The binder covers a largely hydrophobic patch of strand and loop, edged with polar side chains, on a DUF4183 domain-containing protein from Priestia. It is a 94-residue minibinder that meets this surface mainly with its own strands. Every structure and outcome here is computed, with no affinity measurement behind it.

Target sequence: MATTSLLYVTSSDGEKLEYTDSDASPNSETNEILSPSEVSYINLFINGMIQPQSNYTVEKGKLVLNEPLEETTPIVLQFIIIN

Starting binder sequence: MEIIKKEKDYLEVRGKDEDGRKYTASKQRHPELEVISIGLPYGSNSFVSVIFLLIDGKLSLEIMYYGVDISEEELKKLAKKGLKIYKKVKKLFQ

A model of the two together, with the target as the first chain:
Amino acid sequence: MATTSLLYVTSSDGEKLEYTDSDASPNSETNEILSPSEVSYINLFINGMIQPQSNYTVEKGKLVLNEPLEETTPIVLQFIIIN
Amino acid sequence: MEIIKKEKDYLEVRGKDEDGRKYTASKQRHPELEVISIGLPYGSNSFVSVIFLLIDGKLSLEIMYYGVDISEEELKKLAKKGLKIYKKVKKLFQ
Repeated sequence: MATTSLLYVTSSDGEKLEYTDSDASPNSETNEILSPSEVSYINLFINGMIQPQSNYTVEKGKLVLNEPLEETTPIVLQFIIIN
Repeated sequence: MEIIKKEKDYLEVRGKDEDGRKYTASKQRHPELEVISIGLPYGSNSFVSVIFLLIDGKLSLEIMYYGVDISEEELKKLAKKGLKIYKKVKKLFQ
């Protein structure tokens, strides 16, 4: 059983709710936001804390948060593929 | 230990570590993956999180941190503290 993890990393500007592929930081392992249908699981970490799925939505190329975050808050979207 | 938020597959609690400092633990459950993240206090304008991923009975650990330099020795201490909290929190989560 093989597991692959890819991280999309970004940070808040204090206002925006929508994050796209162009918002990926250089520290990202992928600059593409994958759709839920392309991976096994998606996890969102804000300040390193796993978020309930009710707080956000993901579609190909877009992450949408329900609420804005404080400026500079680190955001990590983890894509997990289990073969 | 205090429950902060509870949903079908998500639980968030607050507790105190062995030094009496507050921590937050959050669990997200998936069919084949369980994630428990443990936010530890480390200073103002910074964070440290010890994250446990359990996939098919295999446990892995990640540490995410921002705004602070952490030595190898400090990382080992954080991992040990995180594991103690993980074992406690794991027993409380359904």

Substitutions are always in the binder, and each variant is made from and compared with the current lead, initially the starting design.

Binder F47, on strand 5, rests against target N47, G48 and P74. What does F47M do?

Prediction: The substitution is predicted to be harmless, with no real gain, and the lead is unchanged. Methionine keeps only the contact with target N47, which suggests that the ring's other contacts are dispensable.

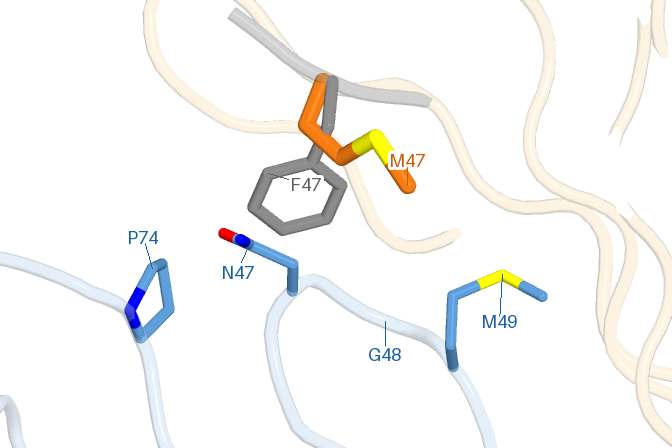
F47M beside target N47, G48, M49 and P74, with the old side chain gray, the new one orange and target residues blue. Throughout, dashed lines are the polar contacts of just the one model drawn; the discussion ignores those that don't recur across predictions.

Binder S37, on strand 4, lies against target M49 and I50 and hydrogen-bonds to the I50 backbone. How does S37Y fare?

Prediction: It is expected to hurt badly and is dropped. The model finds no reliable placement for the binder, so there are no new contacts to read. A tyrosine ring probably needs far more room than this site offers.

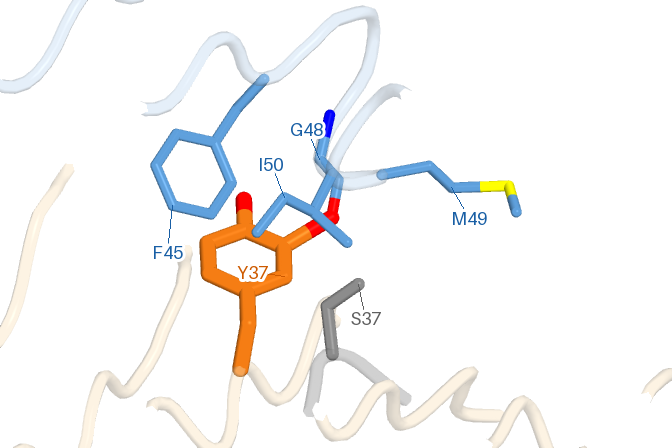
S37Y with target F45, G48, M49 and I50.

Binder L33, on strand 4, touches target Y41 and I80, while M64, on strand 6, meets target F45, G48 and V76. What follows from L33R with M64D?

Prediction: The pair is predicted to destabilize the complex severely, and neither is kept. No trustworthy binding arrangement emerges. Both put a charge against nonpolar surface, a plausible cost, though their separate shares are unknown.

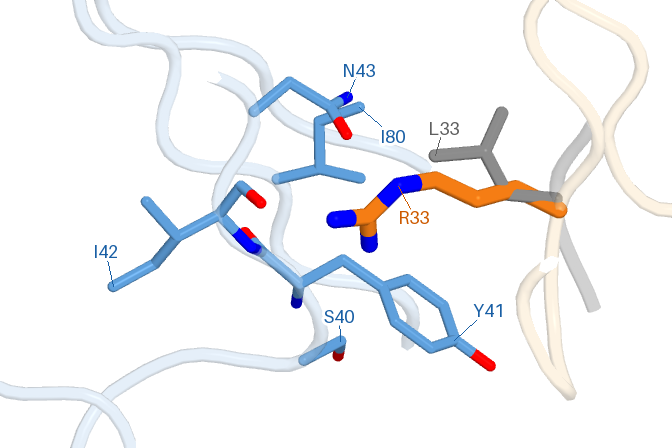
L33R with target S40, Y41, I42, N43 and I80.

Binder E62, on strand 6, only grazes target Q78. What happens with E62D?

Prediction: The shorter acid is expected neither to help nor to hurt, so the lead stands. Aspartate makes no consistent target contact, and binder E32 gains a hydrogen bond to target Y41. There was apparently little to lose at this position.

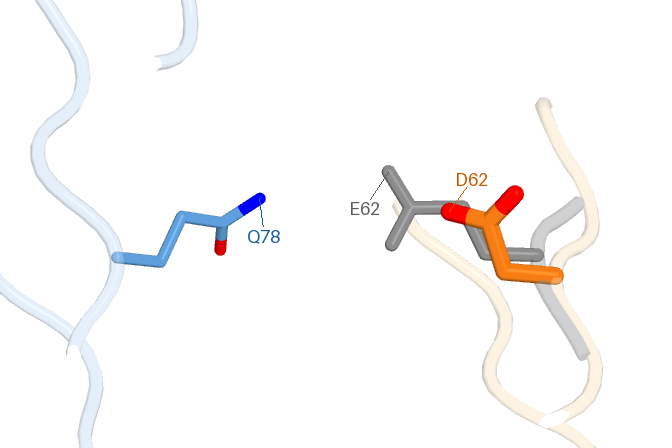
E62D with target Q78.

Binder I38, on strand 4, brushes target M49, and Y66, in a loop, leans on target P74. How does the complex respond to I38D with Y66D?

Prediction: This variant is predicted to be very harmful and is set aside. D38 has no lasting target contact, and D66 just reaches target N27. Binder K5 and E7 lose their hydrogen bonds to target N55 and S54. Lost packing on the proline or an unsettled strand 4 could each contribute.

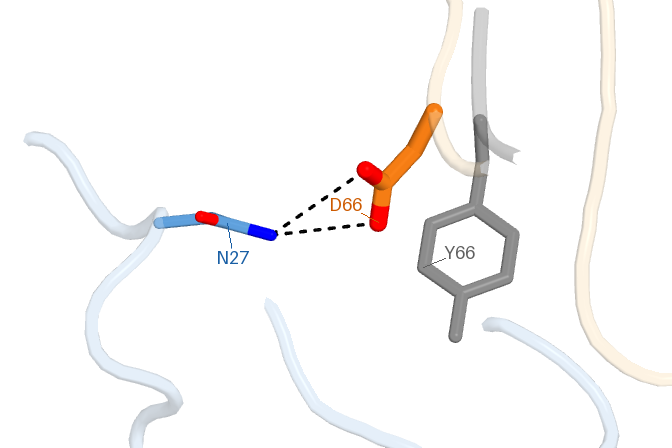
Y66D with target N27.

Binder Y10, on strand 2, covers target I50, Q51 and P52. Like S37, which sits against target M49 and I50, it hydrogen-bonds to the I50 backbone. What comes of Y10R with S37L?

Prediction: A large destabilization is predicted, and the lead stays. The binder shifts, leaving R10 on target I50 alone and L37 on target F45 and G48. Neither bonds to the I50 backbone. Leucine's bulk or the missing ring may displace the binder, but this variant cannot separate the two.

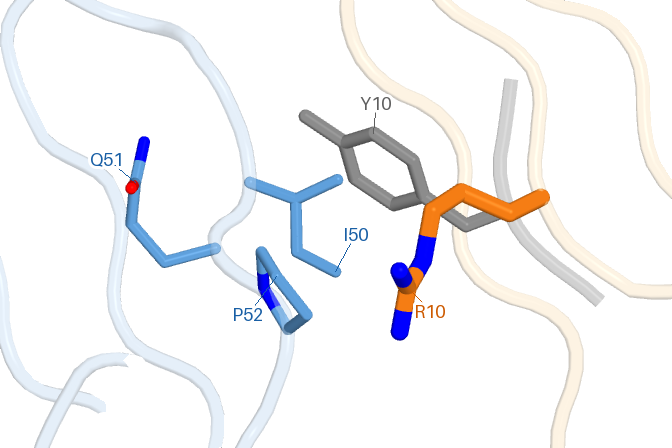
Y10R with target I50, Q51 and P52.

What if S37Q alone replaces the serine that touches target M49 and bonds to the I50 backbone?

Prediction: Glutamine is expected to hurt greatly and is not adopted. It contacts target F45 and I50 and hydrogen-bonds to the backbones of G48 and I50. However, binder V35 loses target F45, and Y10 loses target Q51. Hydrogen bonding evidently does not compensate for a long side chain that seems to crowd its neighbours.

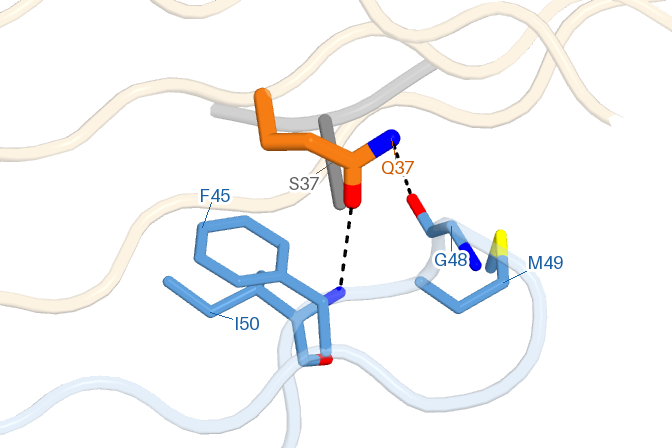
S37Q with target F45, G48, M49 and I50.

Binder V35, on strand 4, nestles against target F45 and I50, close to where S37 meets target M49 and I50. What is the effect of V35P with S37T?

Prediction: Together they are predicted to be severely harmful, and both are discarded. The binder cannot be positioned with any certainty. Proline lacks a backbone NH and often disrupts strands, while threonine adds a branch at a seemingly tight site. Either could be responsible.

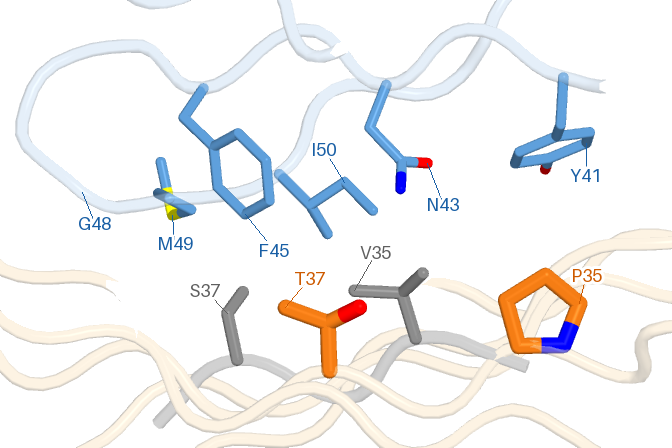
V35P and S37T with target Y41, N43, F45, G48, M49 and I50.

Binder G39, also on strand 4, makes only glancing contact with target M49. How does G39E turn out?

Prediction: It is predicted to destabilize the complex strongly, so glycine stays. Glutamate presses on target G48 and M49, while binder S37 loses M49 and V35 loses target F45. The likely problem is a bulky, charged group where the two proteins need to lie close.

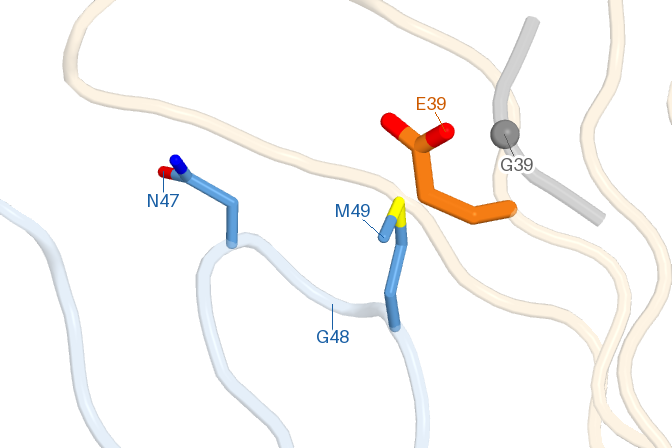
G39E with target N47, G48 and M49.

Binder L33 makes hydrophobic contact with target Y41 and I80. What does L33Q do on its own?

Prediction: The substitution is expected to hurt, and leucine is retained. Glutamine stays against target Y41 and adds a hydrogen bond to target N43, but it gives up I80, and binder P31 comes off Y41. A nonpolar side chain appears to suit this spot better than an amide.

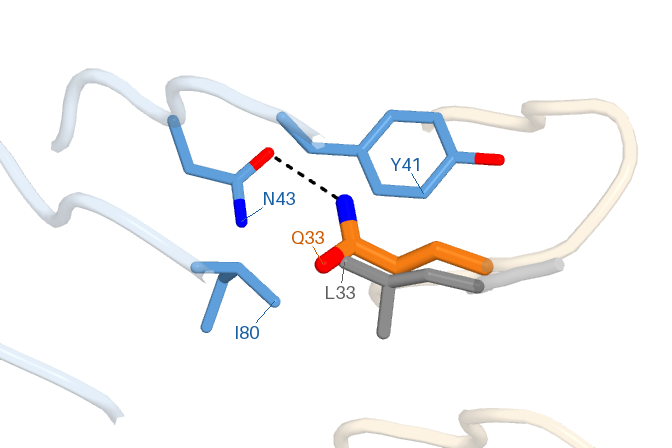
L33Q with target Y41, N43 and I80.

Binder Y10 spans target I50, Q51 and P52 and bonds to the I50 backbone. What happens with Y10M?

Prediction: Methionine is predicted to be very harmful, leaving the lead as it was. It still touches target I50 and P52 but loses Q51 and the hydrogen bond. Nearby, binder K5 and E7 lose their bonds to target N55 and S54. The broad, rigid ring may brace this edge in a way a flexible chain cannot.

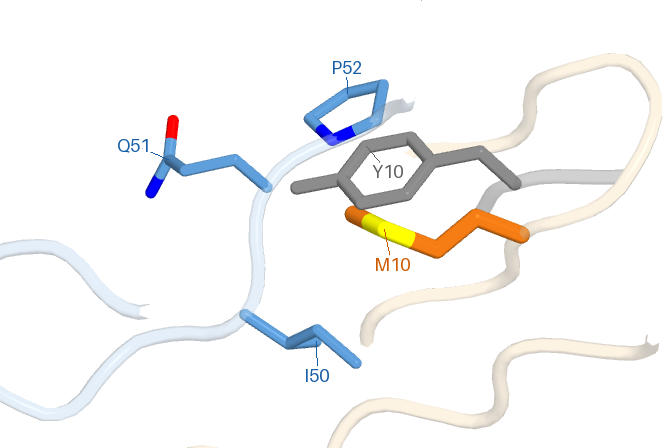
Y10M with target I50, Q51 and P52.

Binder H30, on strand 3, rests on target Y41 and hydrogen-bonds to target N43. How does H30L compare?

Prediction: Leucine is predicted to destabilize the complex and is not kept. It touches target Y41 and Q53 but cannot hydrogen-bond to N43. Histidine probably fits better because it offers both a flat face for the tyrosine and a polar partner for the asparagine.

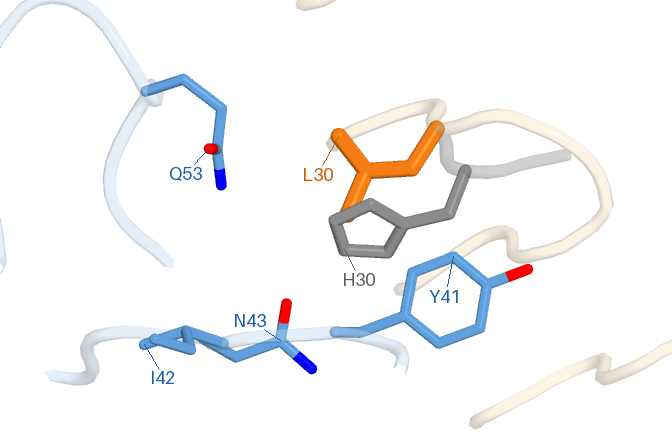
H30L with target Y41, I42, N43 and Q53.

Binder E32, in a loop, lies against target Y41 and hydrogen-bonds to it through its own backbone. What does E32G bring?

Prediction: It is expected to help, and the variant becomes the current lead. Glycine hardly contacts target Y41, but the backbone of binder P31 now bonds to that residue. Binder H30 and E62 gain hydrogen bonds to target Q53 and Q78, while Y10 loses its contacts with target I50. Glycine's flexibility may let the loop settle more comfortably, although these mixed changes do not establish the cause.

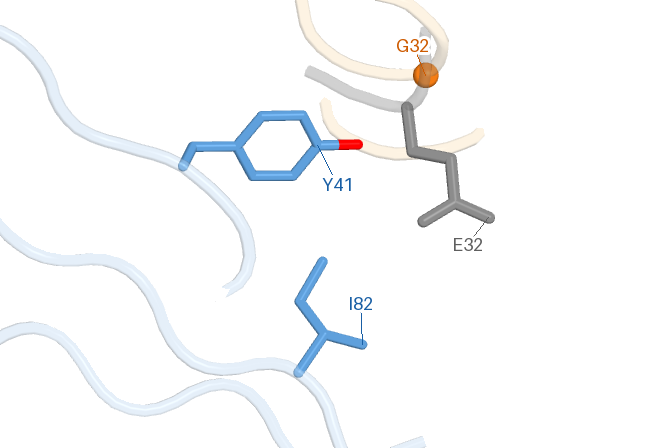
E32G with target Y41 and I82.

With G32 in place, binder S37 still touches target M49 and I50 and bonds to the I50 backbone. What is the result of S37I?

Prediction: Heavy harm is predicted, so serine remains. Isoleucine contacts target F45 and I50 without a hydrogen bond, and binder V35 and Y10 lose target F45 and Q51, respectively. As with glutamine, added bulk seems to disturb the surrounding fit.

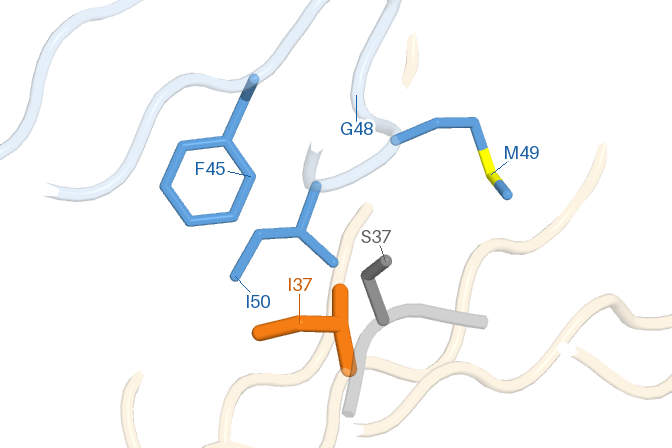
S37I with target F45, G48, M49 and I50.

How does S37A fare in place of the same serine, with its contacts to target M49 and I50?

Prediction: Alanine is expected to hurt, though less than the larger replacements, and the lead holds. It touches target F45 and I50 but loses M49 and the backbone bond, even as binder Y10 recovers its hold on I50. Since alanine is unlikely to crowd the site, serine's hydroxyl seems to matter as well as its size.

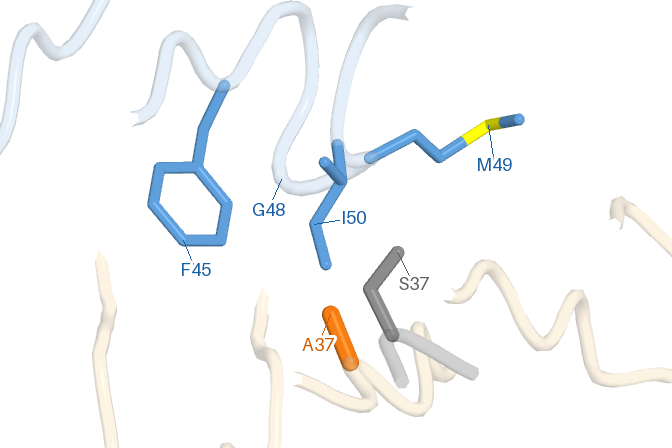
S37A with target F45, G48, M49 and I50.

Binder I55, on strand 5, skims target T3 and I82, and Y66 rests on target P74. What follows from I55L with Y66F?

Prediction: The pair is predicted to stabilize the complex, and this variant becomes the current lead. L55 settles against target Y41 and I82, and F66 against target N47, P74 and V76. Binder F47 moves from target G48 and P74 to M49. Better nonpolar packing is the likely explanation, but neither substitution can be credited individually.

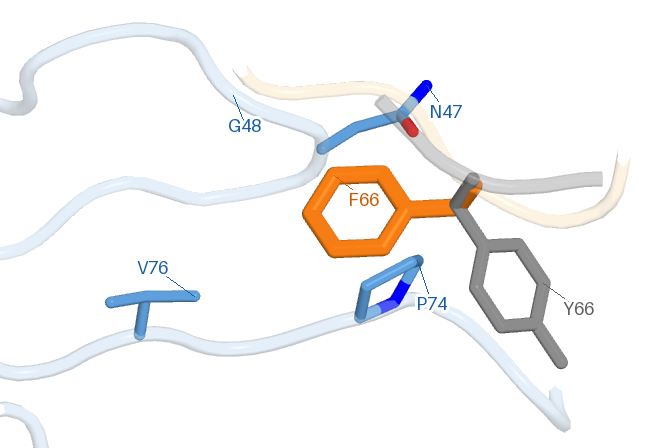
Y66F with target N47, G48, P74 and V76.

The best design overall carries E32G, I55L and Y66F. It is predicted to bind better than the starting design, and its interface is modelled with confidence.

Final binder sequence: MEIIKKEKDYLEVRGKDEDGRKYTASKQRHPGLEVISIGLPYGSNSFVSVIFLLLDGKLSLEIMYFGVDISEEELKKLAKKGLKIYKKVKKLFQ

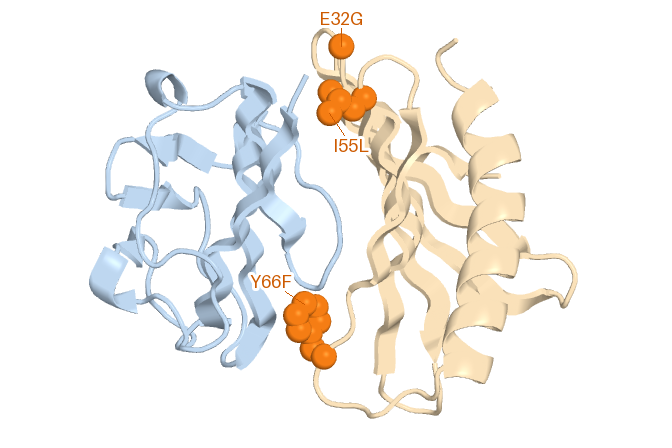
The final complex, with the target pale blue, the binder pale orange and side chains that differ from the start as orange spheres.

For this target, the predictions favor a close fit over F45 and the G48 to I50 loop. On the binder, that means a small hydroxyl-bearing serine at 37, glycine at 39 and tyrosine at 10 against target Q51 and P52. Binder V35, I51 and M64 supply nonpolar cover for target F45, though none was varied alone. Around target Y41, the predictions favor histidine at 30, a flexible glycine at 32 and leucine at 33. Leucine at 55 and phenylalanine at 66 are favored as a pair, while 47 and 62 tolerate the conservative substitutions tried. They argue against bulk at 37 or 39, losing the ring at 10, and polar or charged groups facing the hydrophobic patch, even when these bring new hydrogen bonds.